# Mutations in a minibinder against an Acidobacteriota SMI1/KNR4 family protein

The binder covered a surface of strands and adjoining loops on its target, an SMI1/KNR4 family protein from Acidobacteriota. Aromatic and aliphatic side chains lay there among polar and acidic ones. All structures and binding outcomes were computed, and none was measured.

Target sequence: MLSDLLENKMNDGSRHFVDLPEVVFFDELYDHTEELDGAQITEFITDGVVGMWLDFEFHEHEFSVTNQFGDYWFFVKDPECPDEILFEIIEHFRQLLD

Starting design, a 90-residue minibinder: QELTEEEEKRYNAAFFTLLKLKKVRKESEEKQETLLEIIKKFFDMVFGDDKNAQKVFEAIENNKDELVDALEETGEDKKAVIELLKKLAQ

The two are predicted to dock like this:
Amino acid sequence: MLSDLLENKMNDGSRHFVDLPEVVFFDELYDHTEELDGAQITEFITDGVVGMWLDFEFHEHEFSVTNQFGDYWFFVKDPECPDEILFEIIEHFRQLLD
Amino acid sequence: QELTEEEEKRYNAAFFTLLKLKKVRKESEEKQETLLEIIKKFFDMVFGDDKNAQKVFEAIENNKDELVDALEETGEDKKAVIELLKKLAQ
């Protein structure tokens, strides 16, 4: 679990903390985000076909998800966000892999 | 011609962008514009102020029809399409 966390700081100051395989269409990802208790979707941009960008707030932190290279890439705006919160997100979204 | 590790990341992102643009071009110009908005957010986040990455994205945005046509004409030949993109991004 801990070995799956990335510490990659992006050029905009955010942290890329995990990739999960894109094994479900992004409509299902959207619905699954709504099932994360305490999360609130703040923006969803999609062409309806191949590309999406999802922003949500969780525990007063801002997160983004986009699908690139066959993966969903997860970002947190504040790179100092506690890993405990990041693991909650990872465990929740790994349910899609089952 | 071999790419450096950094160049490979940029041009892989670009090639996958073009594959997606090809799929949405069948749908509408507006869907292509939305996809480009998403990809710009991704490029800005990941590559930031990297001028080489900015030139690559701008080349895609400005030449998308020619680049997608090249994908179709070459049978999605990655090397051929990236070579064209490099010329357009100069």

Binder helix 1 lay against the target's loop residues Val49, Val50 and Phe69. Helix 2 crossed the strands at target Ile45, Trp53, Trp73 and Phe75, reaching Asn11 and Asp12. Each round mutated the incumbent, the best design so far, and was judged against it.

## Round 1: p.Lys23Arg and p.Leu35Gly

With p.Lys23Arg and p.Leu35Gly, the prediction was a probably worse binder. In helix 1, Arg23 rested on target Val50 as lysine had. In helix 2, Leu35 had also covered Val50, whereas glycine only grazed target Asp47. Nonpolar contacts with target Val49, Trp53 and Phe69 were lost elsewhere. Glycine removes hydrophobic bulk and favors helices poorly, making it the likelier cause, although neither mutation was isolated.

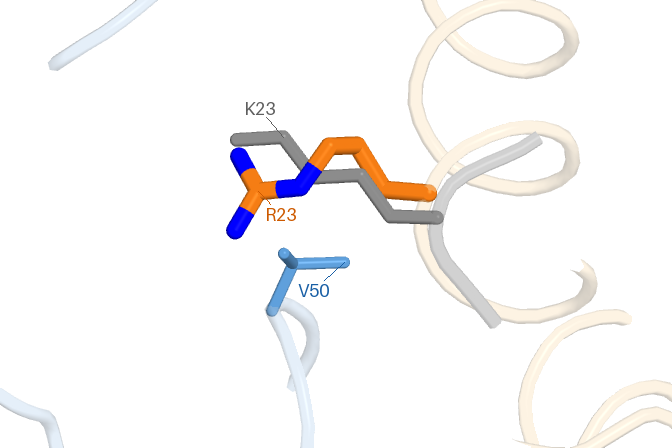
The p.Lys23Arg site beside target Val50, with the old side chain in gray, the new one in orange and target residues in blue. Throughout, dashed lines are the polar contacts of just the one model drawn; some don't hold up in repeat predictions, and the text doesn't count them.

## Round 2: p.Lys23Met

What p.Lys23Met did to predicted binding was leave it about the same. Methionine retained the contact with target Val50, and binder Leu35 additionally met target Asp47. This suggested that the hydrocarbon portion of Lys23 mattered more than its charge. The mutation was not retained.

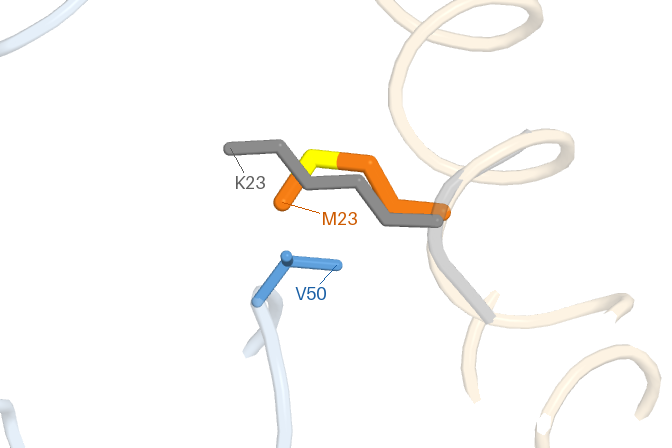
The p.Lys23Met site with target Val50.

## Round 3: p.Leu35Lys

Due to p.Leu35Lys, the modelled interaction was severely undermined. Leucine had lain against target Val50, but the mutant could not be placed reliably, so its contacts were unknown. A charge was plausibly ill suited to this nonpolar spot, and the result agreed with round 1 in favoring leucine.

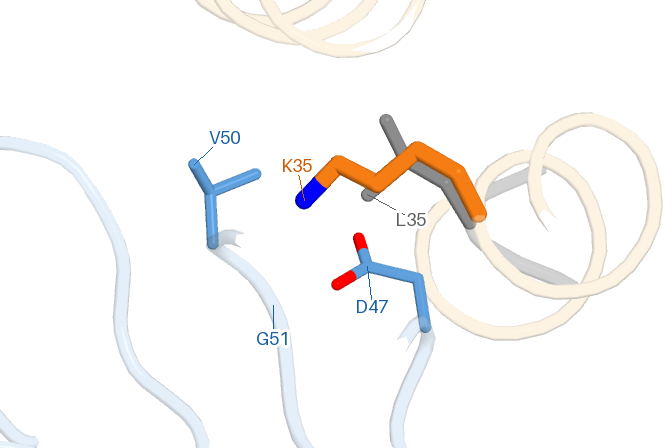
The p.Leu35Lys site with target Asp47, Val50 and Gly51.

## Round 4: p.Phe42His

The p.Phe42His mutation lowered predicted affinity relative to the incumbent. Phe42, in helix 2, had engaged target Gln68, Phe69 and Trp73. Histidine touched Thr66 and Gln68 and hydrogen-bonded to the latter, but lost both aromatic partners. The new bond apparently did not compensate for a smaller, more polar ring.

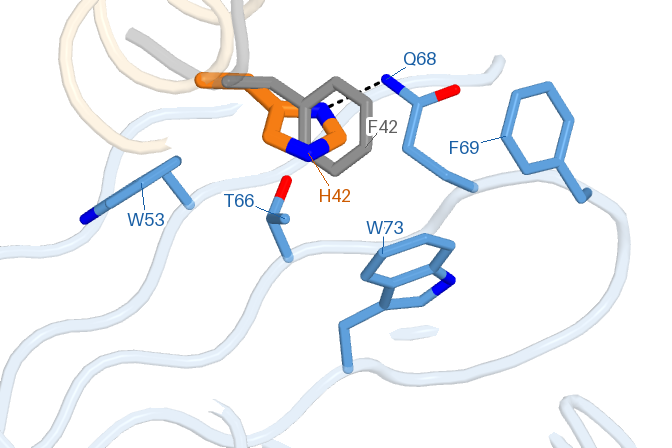
The p.Phe42His site with target Trp53, Thr66, Gln68, Phe69 and Trp73.

## Round 5: p.Asn12Asp

Computation for p.Asn12Asp gave essentially unaltered binding. Both side chains at this helix 1 position only brushed target Phe69, so the added charge probably had little to act on. Binder Lys23 picked up a contact with target Val49, but the starting design remained the incumbent.

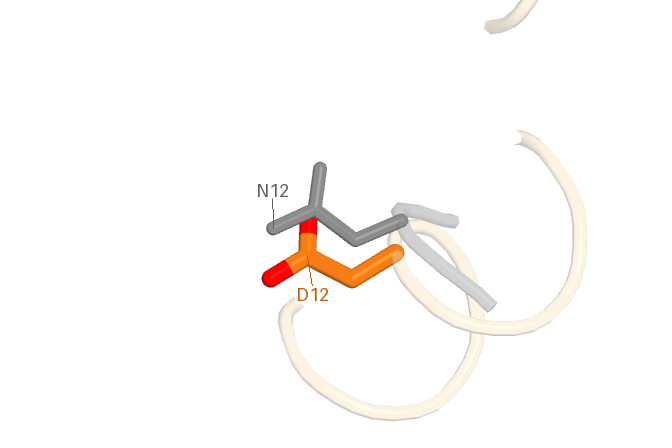
The p.Asn12Asp site, with no target residue near enough to be drawn.

## Round 6: p.Glu33Gln and p.Met45Arg

For p.Glu33Gln with p.Met45Arg, the predicted outcome was a gain of affinity. Position 33 in helix 2 made no lasting target contact in either form. Met45, further along that helix, had lain against target Met10, Asp12, Trp53 and Phe75, with a backbone-to-backbone hydrogen bond to Asn11. Arginine preserved all of this and added a salt bridge to Asp12 and hydrogen bonds to Ser14 and Ser64.

Arginine's long aliphatic stem can stand in for methionine while its charged tip reaches polar partners. That offered the likeliest explanation, though it was not tested alone. Both mutations were carried forward.

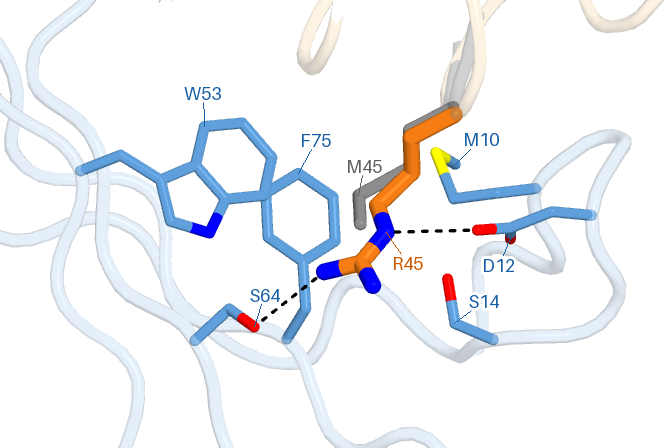
The p.Met45Arg site with target Met10, Asp12, Ser14, Trp53, Ser64 and Phe75.

## Round 7: p.Phe16Glu and p.Glu37Lys

Combining p.Phe16Glu and p.Glu37Lys gave what was predicted to be a better binder. In helix 1, Glu16 kept phenylalanine's contact with target Phe69 and added a hydrogen bond to its backbone. In helix 2, Lys37 touched target Ile45 more lightly than glutamate had. Phe69 gained binder Asn12 as a neighbor and lost Ala13 and Phe42.

The hydrogen bond may have helped, as may a positive charge near target Glu43, but the contributions could not be separated. Both mutations entered the incumbent.

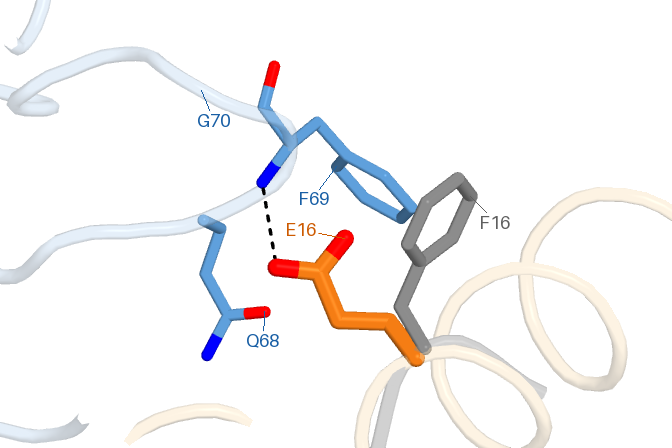
The p.Phe16Glu site with target Gln68, Phe69 and Gly70.

## Round 8: p.Lys41Phe and p.Phe42Ala

What p.Lys41Phe and p.Phe42Ala did to predicted binding was weaken it greatly. Lys41 had spanned target Ile45 and Trp53, while phenylalanine reached only Trp53. Phe42 had contacted target Thr66, Gln68 and Trp73, of which alanine kept only Gln68. Binder Arg45 also lost its bonds to target Ser14 and Ser64. As in round 4, uncovering Trp73 was probably costly, though either mutation could have contributed.

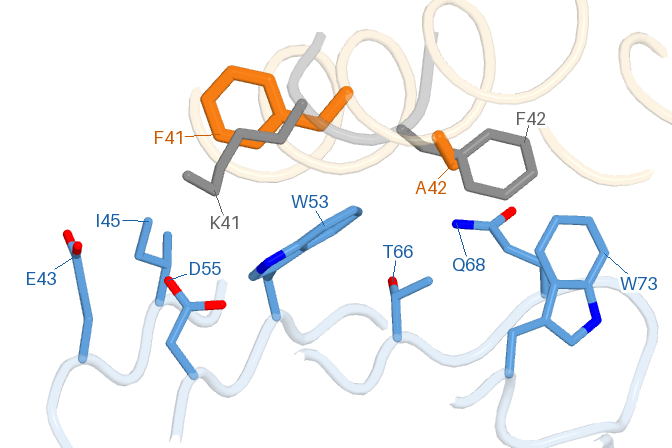
The p.Lys41Phe and p.Phe42Ala sites with target Glu43, Ile45, Trp53, Gln68 and Trp73.

## Round 9: p.Lys20Asp and p.Glu27Gln

With p.Lys20Asp and p.Glu27Gln, both in helix 1, the computed interaction was undermined. Asp20 still met target Val50 but lacked lysine's hydrogen bond to the backbone of target Asn67. Gln27 touched target Val49 as glutamate had. A short carboxylate cannot replace lysine as a hydrogen-bond donor, so position 20 was the more probable source of the loss.

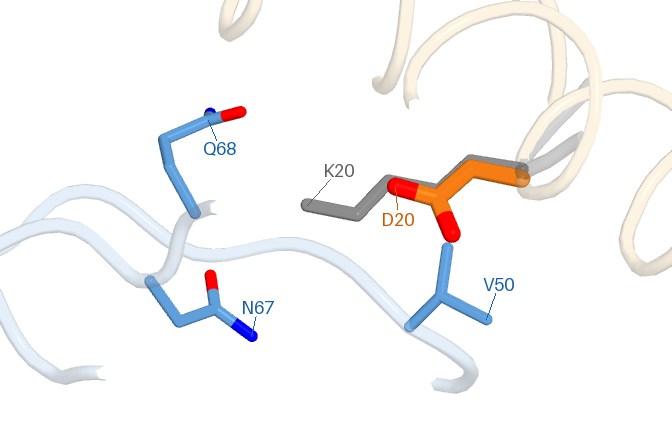
The p.Lys20Asp site with target Val50, Asn67 and Gln68.

## Round 10: p.Asn12Thr and p.Glu16Ile

Together, p.Asn12Thr and p.Glu16Ile lowered the expected affinity. Thr12 drew back from target Phe69, and Ile16 stayed against that residue without glutamate's bond to its backbone. Nonpolar contact alone seemed insufficient at position 16, although both new residues are also β-branched and may have suited the helix poorly.

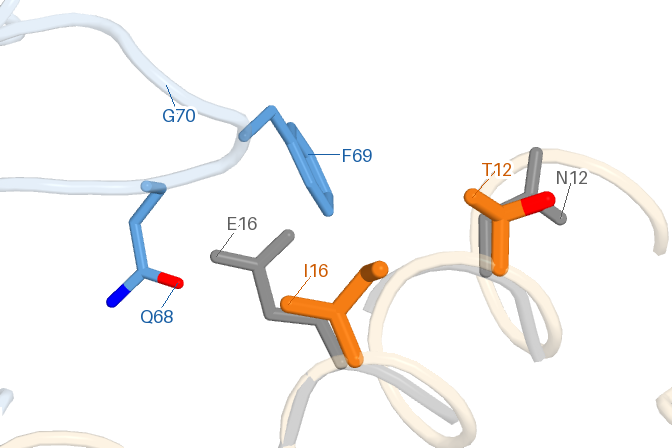
The p.Glu16Ile and p.Asn12Thr sites with target Gln68, Phe69 and Gly70.

## Round 11: p.Asn12Ser

Binding computed for p.Asn12Ser was about equal to the incumbent's. Serine preserved the contact with target Phe69, and binder Arg45 gained a backbone hydrogen bond to target Asp12 and contact with Ser14. As in round 5, position 12 appeared to tolerate another small polar residue. Asparagine was kept.

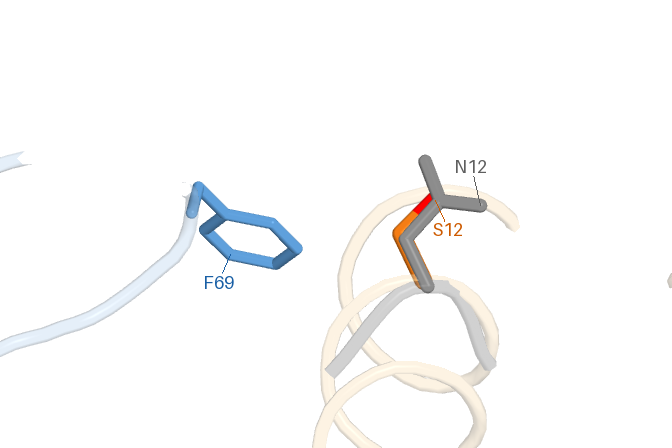
The p.Asn12Ser site with target Phe69.

## Round 12: p.Lys86Ile

For p.Lys86Ile, the predicted outcome was no appreciable change in affinity. Neither residue at this helix 4 position made steady contact with the target, which presumably explained the result. The incumbent stood.

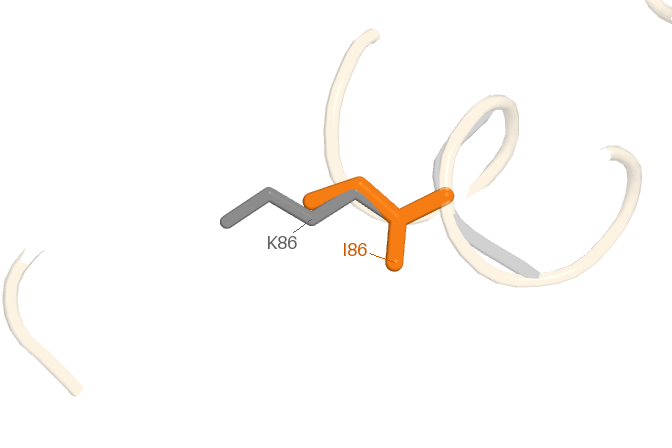
The p.Lys86Ile site, with no target residue near enough to be drawn.

## Round 13: p.Asn12Thr and p.Arg45Gln

The design carrying p.Asn12Thr and p.Arg45Gln was modelled as a probably worse binder. Thr12 maintained contact with target Phe69. Gln45 kept arginine's nonpolar contacts and its bonds to target Asn11 and Ser14, but lost the Asp12 salt bridge and the Ser64 bond. This pointed to the value of arginine's charge and reach, though a cost from threonine could not be excluded.

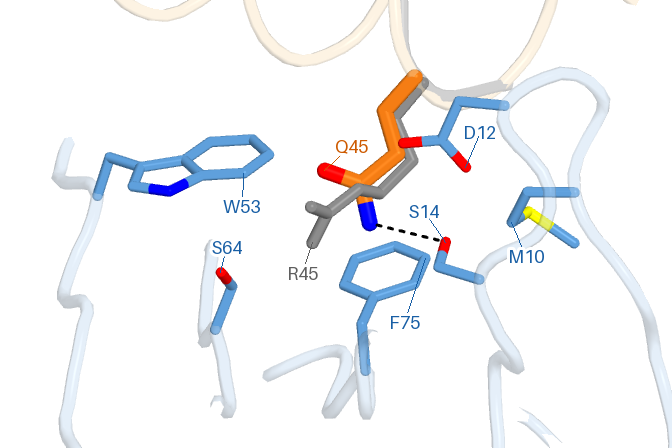
The p.Arg45Gln site with target Met10, Asp12, Ser14, Trp53, Ser64 and Phe75.

## Round 14: p.Arg45Tyr and p.Phe47Asn

The effect of p.Arg45Tyr and p.Phe47Asn on predicted binding was to weaken it. Tyrosine occupied arginine's site against target Met10, Trp53 and Phe75, but formed neither the salt bridge nor the serine bonds. At the end of helix 2, Asn47 lost the backbone hydrogen bond that Phe47 had made to target Asn11. Either polar loss could have accounted for the decline.

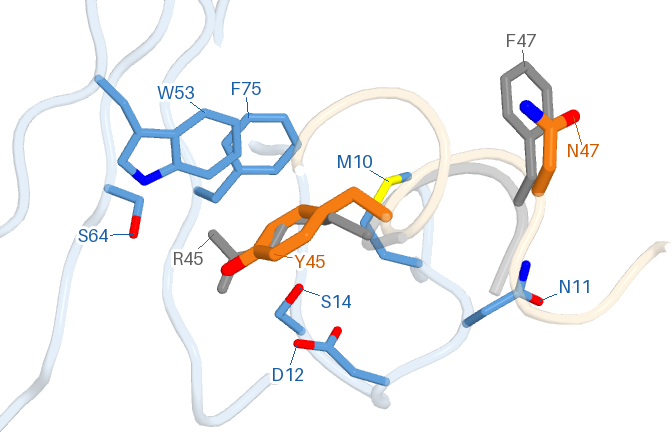
The p.Arg45Tyr and p.Phe47Asn sites with target Met10, Asn11, Asp12, Trp53 and Phe75.

## Round 15: p.Glu27Tyr

Owing to p.Glu27Tyr, the predicted interaction was reinforced. Both side chains contacted target Val49, but an aromatic ring probably covered it better, and it removed a negative charge facing an acidic protein. Binder Lys31 gained a hydrogen bond to the backbone of target Asp47. Binder Arg45 also gained a backbone bond to target Asp12, though that had appeared without benefit in round 11. The mutation was carried forward.

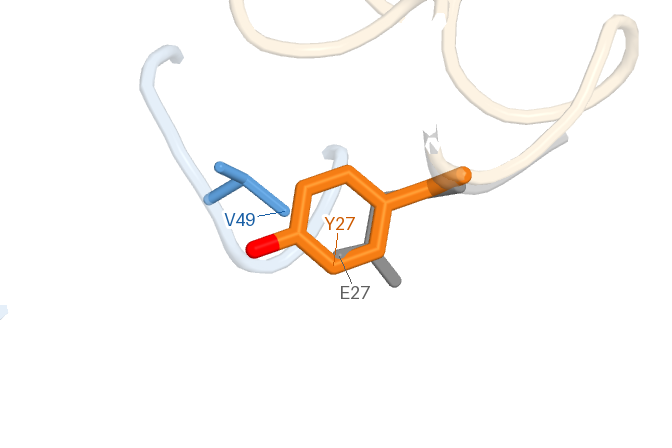
The p.Glu27Tyr site with target Val49.

## Round 16: p.Asn12Leu and p.Arg45Gly

Relative to the incumbent, p.Asn12Leu with p.Arg45Gly sharply lowered predicted affinity. Leu12 kept the contact with target Phe69. Gly45 merely skimmed target Met10 and Asn11, giving up arginine's salt bridge, hydrogen bonds and coverage of Trp53 and Phe75. Glutamine and tyrosine had preserved that coverage, which may explain why their rounds showed smaller losses.

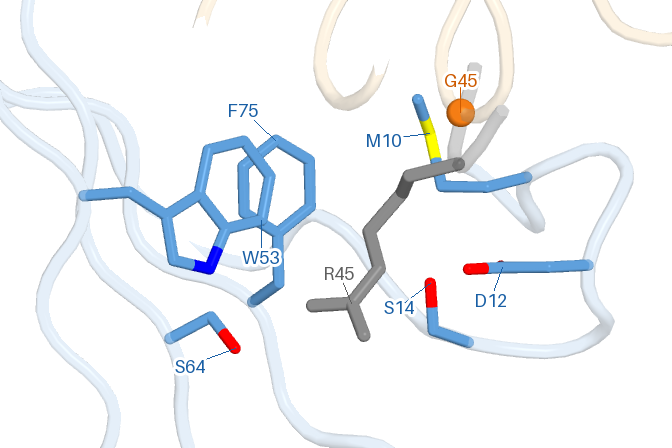
The p.Arg45Gly site with target Met10, Asp12, Ser14, Trp53, Ser64 and Phe75.

## Round 17: p.Glu16Asp and p.Phe47His

Computation for p.Glu16Asp and p.Phe47His gave weaker binding. Asp16 still touched target Phe69 but, being shorter than glutamate, apparently could not reach its backbone. His47, like Asn47 earlier, lost the bond to target Asn11. Because that bond used the binder's backbone, phenylalanine may have helped by holding the helix end in position. The two effects were not separated.

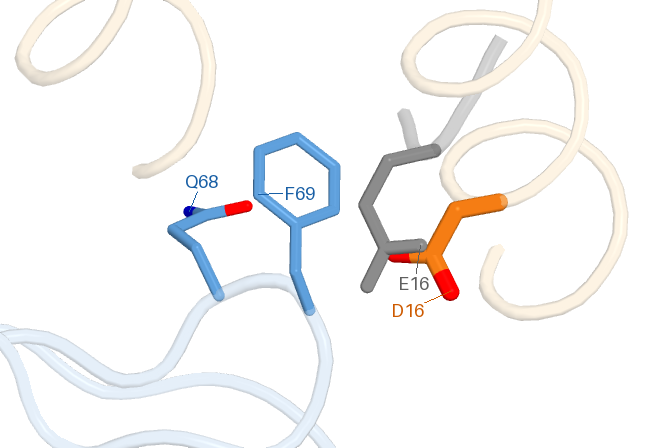
The p.Glu16Asp site with target Gln68 and Phe69.

## The final design

The best design was that of round 15, carrying p.Phe16Glu, p.Glu27Tyr, p.Glu33Gln, p.Glu37Lys and p.Met45Arg. It was predicted to bind far better than the starting design, with a confidently modelled interface.

Final sequence: QELTEEEEKRYNAAFETLLKLKKVRKYSEEKQQTLLKIIKKFFDRVFGDDKNAQKVFEAIENNKDELVDALEETGEDKKAVIELLKKLAQ

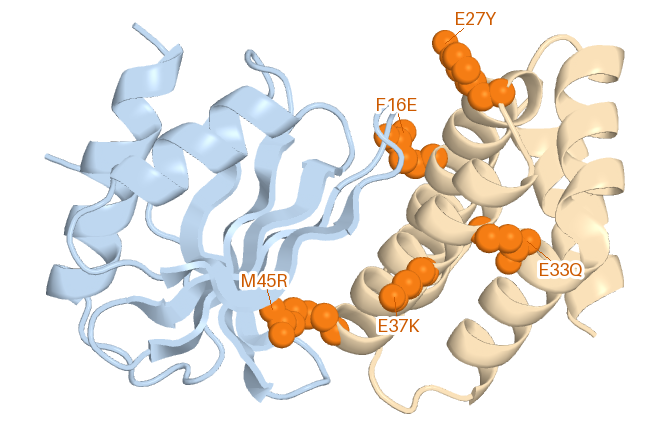
The final complex, with the target in pale blue, the binder in pale orange and side chains that differ from the start as orange spheres.

## What the target wants from a binder

On helix 2, the predictions favored arginine at binder position 45, covering target Met10, Trp53 and Phe75 while bonding to Asp12, Ser14 and Ser64. They favored phenylalanine at 42 against target Trp73 and leucine at 35 against Val50. The best design also held Phe47 beside target Asn11 and Lys41 salt-bridged to Glu43, as well as the untested Ile38 over Ile45 and Trp53.

On helix 1, they favored tyrosine at 27 against target Val49. With less certainty, they favored side chains able to bond to the target's backbone: glutamate at 16 for Phe69 and lysine at 20 for Asn67. Position 12 tolerated aspartate or serine, position 23 tolerated methionine, and position 86 in helix 4 tolerated isoleucine.

The predictions disfavored lysine at 35 and histidine at 42. On the evidence of paired mutations, they also disfavored glycine at 35 or 45, alanine at 42, uncharged residues at 45, aspartate at 16 or 20, and polar replacements for Phe47.